Scientist: A tyrosine near the target's C-terminus sits among several of the nanobody's side chains. The target is an HTH_XRE domain containing protein from an uncultured Caudovirales phage.

Its sequence: MRLSNAVGDTIRLLRTDRSLTLREVSERSKVSLGHLSEIEMGKKNASNEVLEAIAVGLDLSTTELIGEVHDYLKIYDYLKEN

The starting nanobody, numbered sequentially rather than by an antibody scheme: QVQLVESGGGLVQAGGSLRLSCAASGYIGSIIAMGWFRQAPGKEREGVAAMSSNGTITLYADSVKGRFTISRDKGKNTVYLQMDSLKPEDTATYYCAALRLGDDGERSTQWGQGTQVTVSS

The two are predicted to dock like this:
């Protein structure tokens, strides 16, 4: 599993859990719609600054966002290793 | 310890739907994720879907994405697997599983007894 895929999927899951569109998160985070879309698809790595901005757009601290990425990776390993 | 009770398996025609249930009881505070695994005769067990205990993170095997949905009951440790557009290849014993974090920090998996799903062509 590439880290960029885990980060992207986590962001998408968090966004959809909050019933937010890509546009809404884009507006809140000041990350362009296209850039956010590529990050969610795992096609680009978010820089540290972009990741922090996305956390703000999701109404999360950076710590909380990283915690969710951590949980994603644990569950991915669980599903693949059993 | 944790007890897992599965239900909902059966025989269904290809293209049909089934909904599996798994209720967890006992020392459920140790559970950090719940999921579904399956094993067909002569094949290795494979992960199907899993969900974090807070319900935010869901993951699926590529072979079931878009057809299967994992969900949970708020306020209970019951997870469901909605299986739509079933194919004969989905025929297997389906096991509920709980990933636990023990008091000693060790992780372990608690397994249910399994429920049979048979998809006829």
């Amino acid at each position: 599993m590439r880290l960029s895929n885990a980060v992207g999927d986590t962001i998408r899951l968090l966004r959809t859990d909050r019933s937010l569109t890509l546009r809404e998160v884009s507006e809140r985070s000041k990350v362009s719609l296209g850039h956010l879309s590529e990050i969610e698809m795992g096609k680009k790595n978010a820089s540290n600054e972009v990741l922090e901005a996305i956390a703000v757009g999701l109404d999360l601290s950076t710590t909380e966002l990283i915690g969710e990425v951590h949980d994603y990776l644990k569950i991915y390993d669980y599903l693949k290793e059993n | 310890q944790v007890q897992l009770v599965e239900s909902g398996g059966g025989l269904v025609q290809a293209g049909g739907s089934l909904r599996l249930s798994c209720a967890a009881s006992g020392y459920i505070g140790s559970i950090i994720a719940m999921g579904w695994f399956r094993q067909a005769p002569g094949k290795e067990r494979e992960g199907v879907a899993a969900m974090s205990s807070n319900g935010t993170i869901t993951l699926y095997a590529d072979s079931v994405k878009g057809r299967f949905t994992i969900s949970r009951d708020k306020g209970k440790n019951t997870v469901y697997l909605q299986m739509d557009s079933l194919k004969p290849e989905d025929t297997a014993t389906y096991y509920c599983a709980a990933l636990r974090l023990g008091d000693d920090g060790e992780r372990s998996t608690q397994w249910g007894q399994g429920t049979q799903v048979t998809v006829s062509s």

Colleague: That is target Y78, on a helix that also presents Y72, K74, I75, Y76 and L79. Every structure and outcome here is computed, and none is measured in an assay. Each mutant is made from the best binder so far, the template, and compared with it.

Scientist: What happens with G35P in CDR1 plus T58A in CDR2?

Colleague: The mutant ranks worse. Proline rests against target Y78, which glycine only grazes, while position 58 still just brushes target L13. Polar contacts form with target Y78, E81 and N82, but binder F37 loses target L79 and binder W111 loses target N82. Neither edit can be blamed alone.

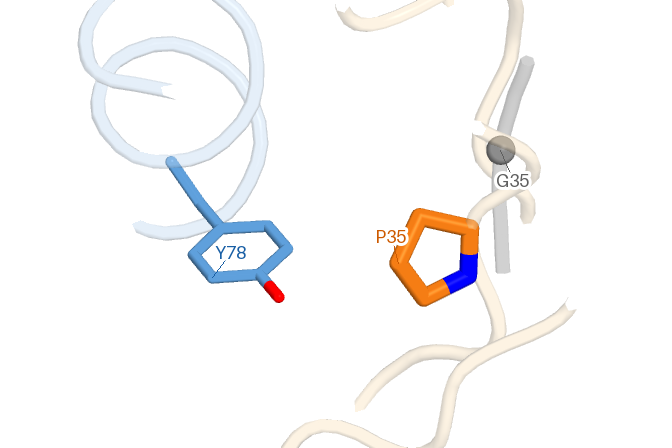
G35P beside target Y78, with the old side chain gray, the new one orange and target residues blue. Here and below, any dashes link polar atoms that lie close in one sampled model; the text follows the consensus of the predictions, so the two can differ.

Scientist: And I57N, in CDR2?

Colleague: It is expected to hurt badly. Isoleucine nestles among target L13, Y72 and I75, whereas asparagine yields no reliable model of the complex. A polar amide probably suits this greasy patch poorly.

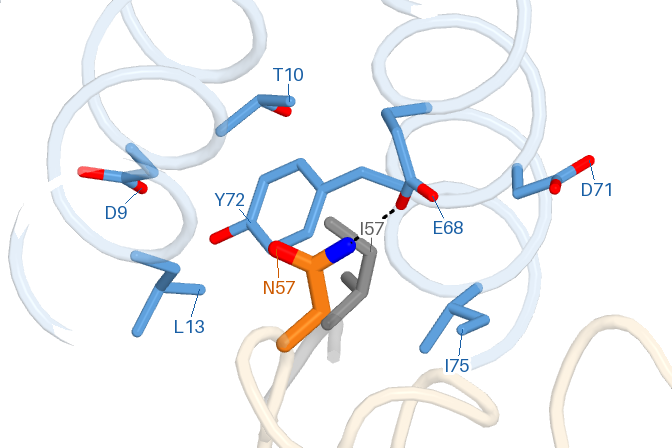
I57N with nearby target residues, including L13, Y72 and I75.

Scientist: What about its neighbours, T58I and L59F together?

Colleague: That pair ranks far worse. In the template, binder L59 lies against target Y72, I75 and Y76, while T58 hardly reaches the target. The mutant's placement is uncertain, so its contacts cannot separate the edits.

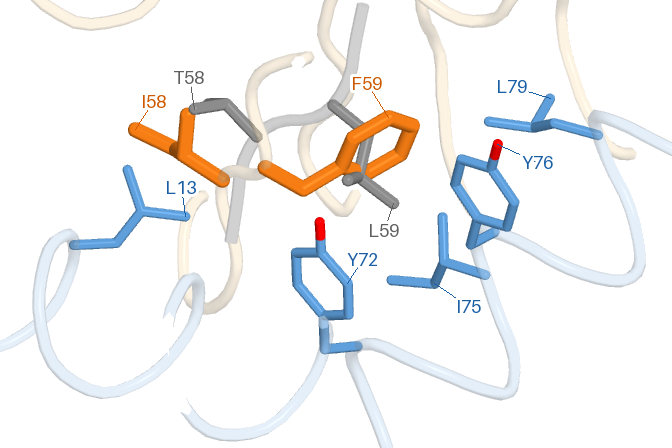
T58I and L59F with target L13, Y72, I75, Y76 and L79.

Scientist: How does A97L in CDR3 fare?

Colleague: It is predicted to impair binding severely. The alanine's backbone hydrogen-bonds to target Y78, and with leucine no dependable pose emerges. There may be too little room beside the ring.

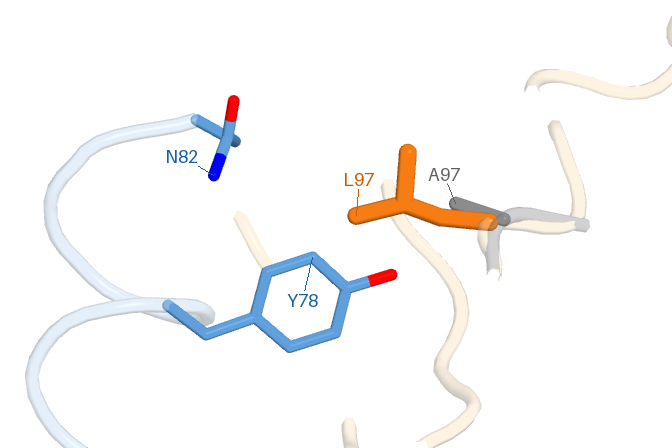
A97L laid onto the template's pose, with target Y78 and N82.

Scientist: And I32V in CDR1?

Colleague: It ranks about the same, so the template stays. Isoleucine only skims target K74 and valine makes no lasting contact, so there seems little to lose.

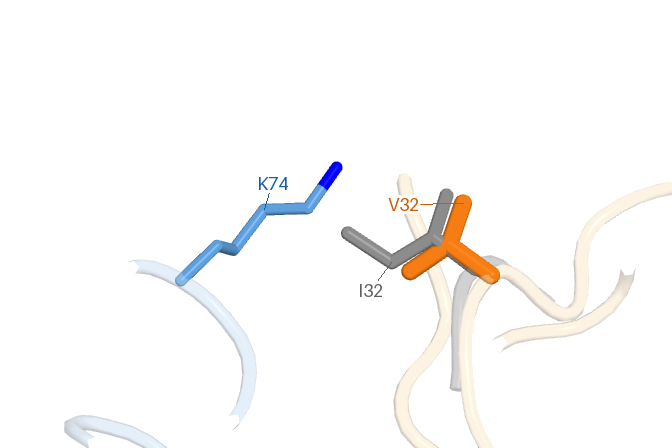
I32V beside target K74.

Scientist: What does L59T do?

Colleague: This mutant is expected to be a much weaker binder. It cannot be placed with confidence. Threonine is shorter and more polar, and presumably cannot replace leucine against target Y72, I75 and Y76.

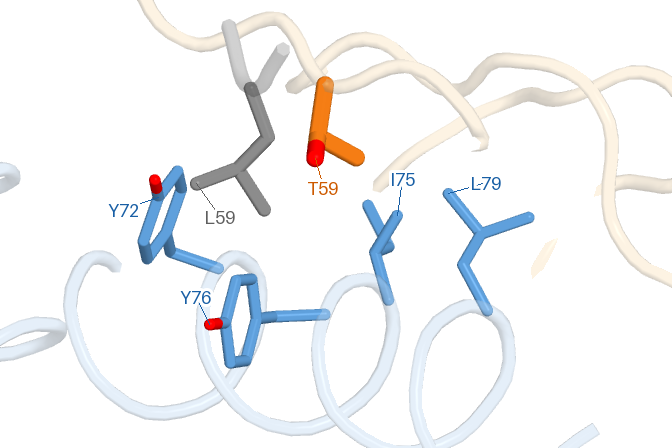
L59T with target Y72, I75, Y76 and L79.

Scientist: And S52W, in CDR2?

Colleague: It is far inferior by the score. Serine lightly touches target I75, and tryptophan leaves the binding arrangement unresolved. The large indole may not fit so near the helix.

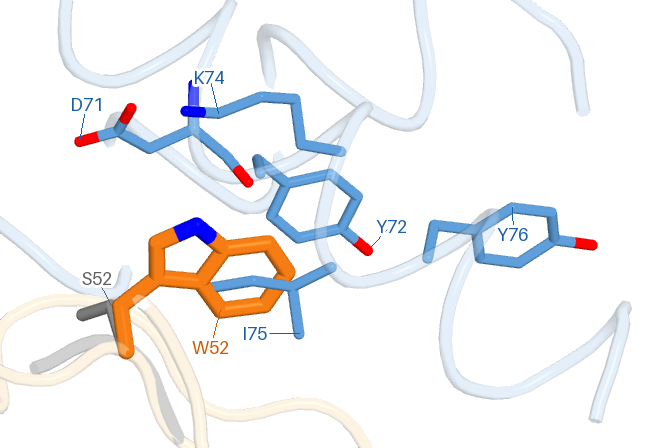
S52W laid onto the template's pose, with target D71, Y72, K74, I75 and Y76.

Scientist: What about I32F?

Colleague: It ranks better and becomes the template. Where isoleucine scarcely meets target K74, phenylalanine lies across D71, K74 and I75. Binder A50 also gains target L79. The ring apparently reaches a surface that isoleucine and valine are too short to cover.

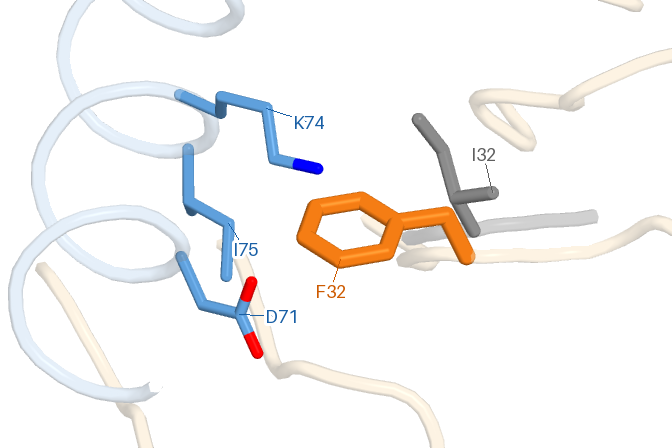
I32F with target D71, K74 and I75.

Scientist: How does I57V compare with that?

Colleague: It is expected to hurt. Both side chains touch target Y72 and I75, so the contact partners don't explain it. Valine, a carbon smaller, may simply bury less nonpolar surface.

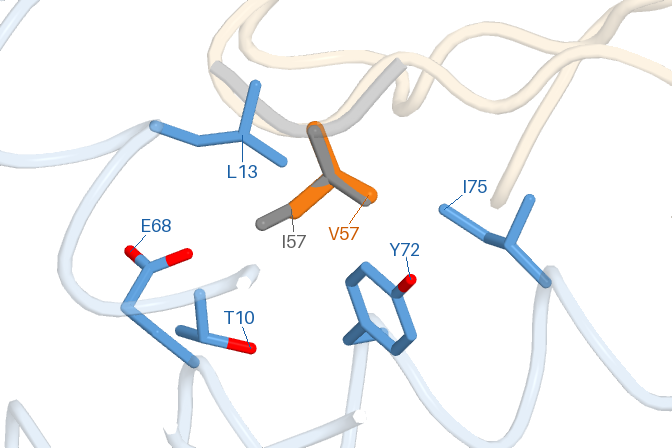
I57V with target T10, L13, E68, Y72 and I75.

Scientist: And L59F by itself?

Colleague: It ranks much worse. Phenylalanine keeps leucine's partners and adds target L79, but binder F37 and A50 lose their packing with target Y78, and binder A97 loses its hydrogen bond to it. Extra bulk here seems to unseat the tyrosine.

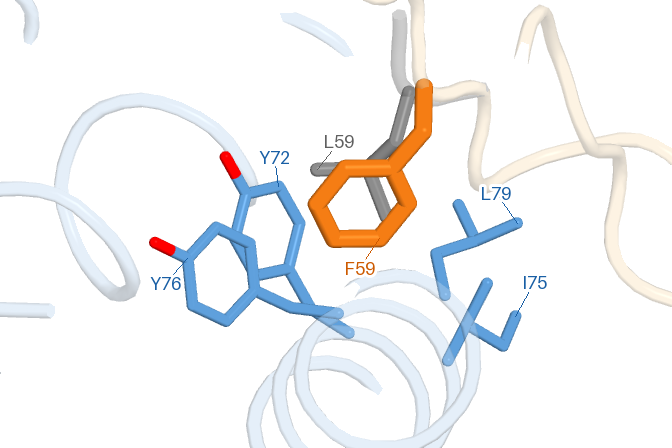
L59F with target Y72, I75, Y76 and L79.

Scientist: What comes of A97Y?

Colleague: It is predicted to impair binding greatly. Packing against target Y78 replaces the backbone hydrogen bond. Binder T109 gains that ring, but binder A50 loses it, and both A50 and F37 let go of target L79. Taken with the leucine mutant, this suggests position 97 must stay small.

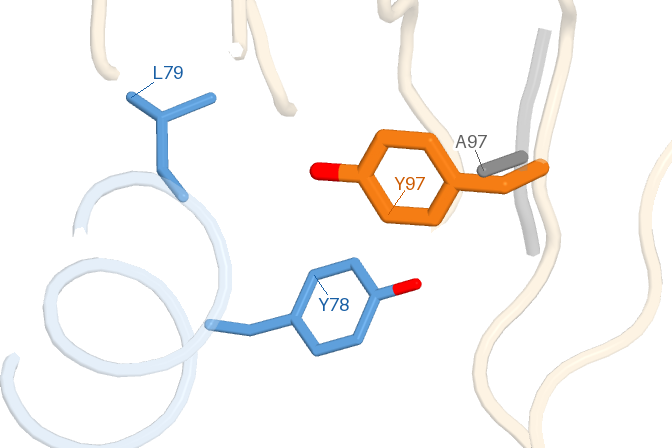
A97Y with target Y78 and L79.

Scientist: And T56I in CDR2 with T109I in CDR3?

Colleague: The pair is superior by the score, and both edits carry forward. Binder I109 settles against target Y78 and N82, which threonine only brushes. Position 56 keeps target D17 but loses L14 in this model, and binder I57 picks up target L13. Added nonpolar surface plausibly helps, though neither edit is isolated.

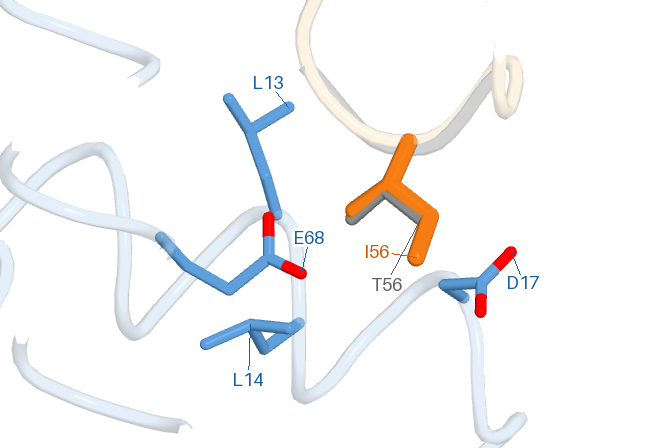
T56I with target L13, L14, D17 and E68.

Scientist: What about L99I, in CDR3?

Colleague: The ranking is essentially unchanged, and leucine stays. Either isomer leans on target Y78. Binder N54 gains a hydrogen bond to target E68, while binder I57 loses target L13.

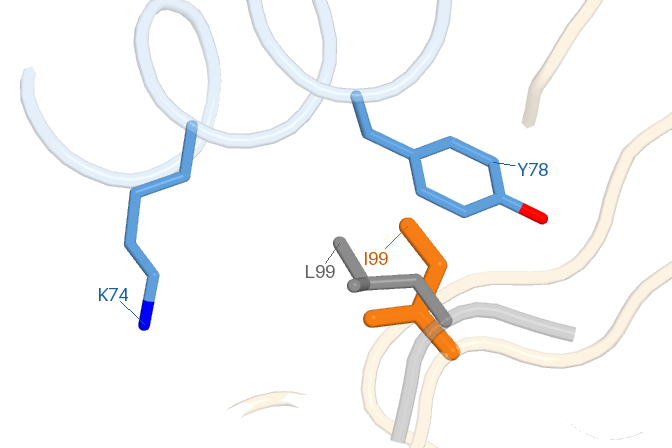
L99I with target K74 and Y78.

Scientist: And next door, A98V?

Colleague: It ranks about level and is not kept. Alanine's faint touch on target Y78 disappears. Hydrogen bonds form from binder N54 to target E68 and from binder R100's backbone to Y78, while one from binder R45 to target N82's backbone goes, with no evident net benefit.

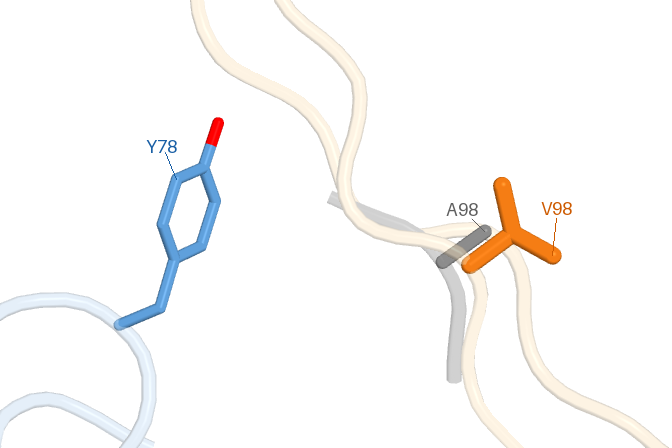
A98V beside target Y78.

Scientist: How does T58I do alone?

Colleague: It is expected neither to help nor to hurt, so threonine remains. Both residues merely graze target L13. This points to L59F as the trouble in their earlier pairing, although the template differs.

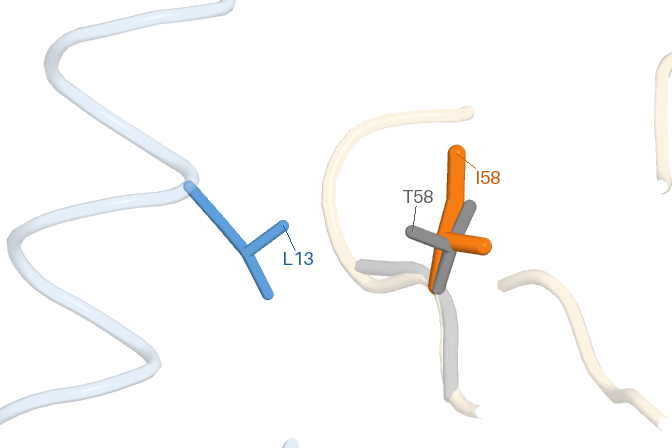
T58I beside target L13.

Scientist: What about A50L with N54H, both in CDR2?

Colleague: That mutant is expected to be a far weaker binder. Leucine adds target I75 to alanine's partners, Y78 and L79, and histidine gives up asparagine's slight contact with target E68. Binder F32 trades target D71 for Y78, and binder F37 loses target L79 and N82. Crowding by leucine could be responsible, but the edits are not separated.

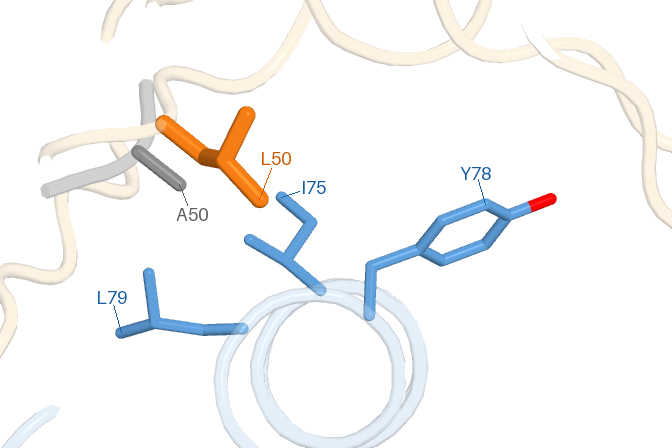
A50L with target I75, Y78 and L79.

Scientist: And F32I with L59K?

Colleague: They rank far worse, with no trustworthy pose. One edit removes the ring covering target D71, K74 and I75, and the other puts a charge where leucine meets target Y72, I75 and Y76. Both probably cost something, though the starting design docks with I32, which casts more suspicion on lysine.

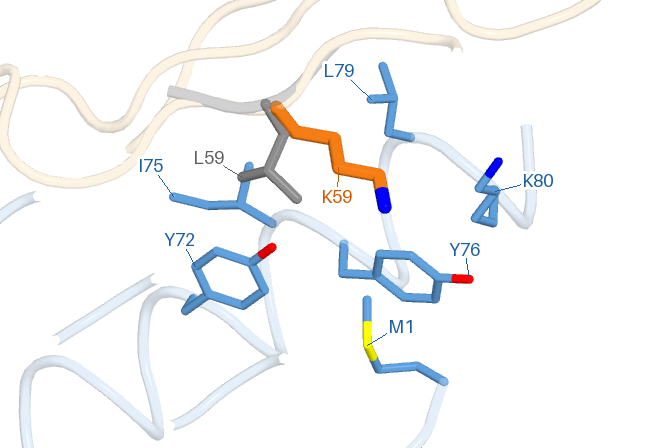
L59K laid onto the template's pose, with target residues including Y72, I75, Y76 and L79.

Scientist: What does R107F in CDR3 do?

Colleague: It is predicted to improve binding and joins the template. Arginine, close to the like-charged target K74 in the starting design, has no stable contact by this stage. Phenylalanine rests against K74, probably using the lysine's hydrocarbon stem without any charge repulsion.

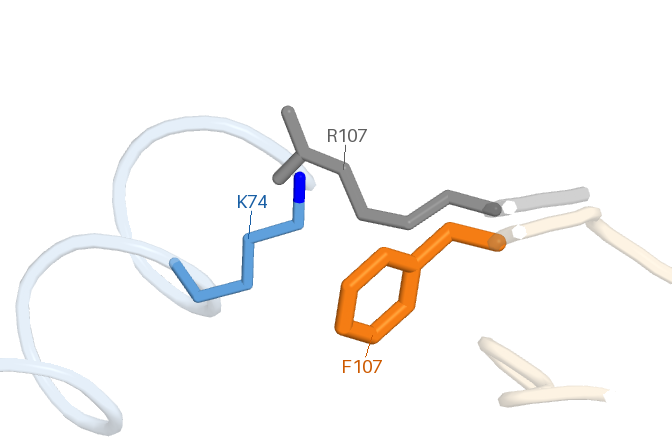
R107F beside target K74.

Scientist: And I56L?

Colleague: It is inferior by the score. In this template isoleucine contacts both target L14 and D17. Leucine keeps only D17, although binder I57 gains target D71. Branching near the backbone may fit this spot better.

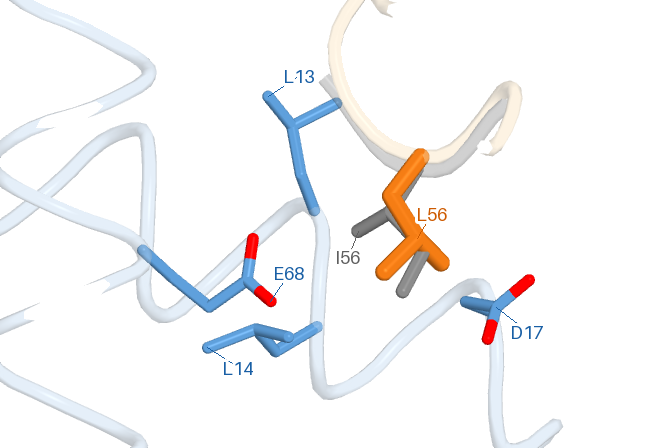
I56L with target L13, L14, D17 and E68.

Scientist: Which design is best overall?

Colleague: The one carrying I32F, T56I, T109I and R107F. It ranks far better than the start, and its interface is predicted with confidence.

Its sequence: QVQLVESGGGLVQAGGSLRLSCAASGYIGSIFAMGWFRQAPGKEREGVAAMSSNGIITLYADSVKGRFTISRDKGKNTVYLQMDSLKPEDTATYYCAALRLGDDGEFSIQWGQGTQVTVSS

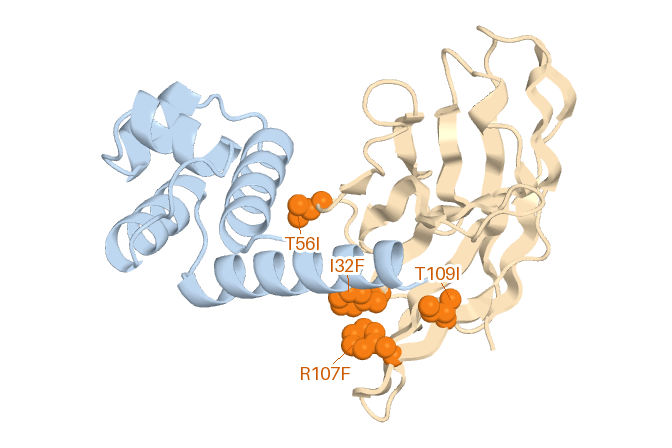
The final complex, with the target pale blue, the binder pale orange and side chains that differ from the start as orange spheres.

Scientist: So what does this target want from a binder?

Colleague: The predictions favor a snug, largely nonpolar cradle for target Y78 and L79. Binder F37, A50, L99 and I109 line it, and the backbones of binder G35 and A97 hydrogen-bond to the tyrosine. Along the helix, target Y72, I75 and Y76 suit medium aliphatic side chains, with isoleucine preferred at binder position 57 and leucine at 59. Around target K74, phenylalanines at 32 and 107 are favored. Isoleucines at 56 and 109 are favored as a pair, reaching target D17 and N82 respectively.

The predictions argue against polar or smaller residues at binder positions 57 and 59, a ring at 59, and bulk at 52, 97 and possibly 50. Modest edits at 58, 98 and 99 change little. Added bulk appears useful where it reaches uncovered target surface while leaving the contacts around Y78 intact.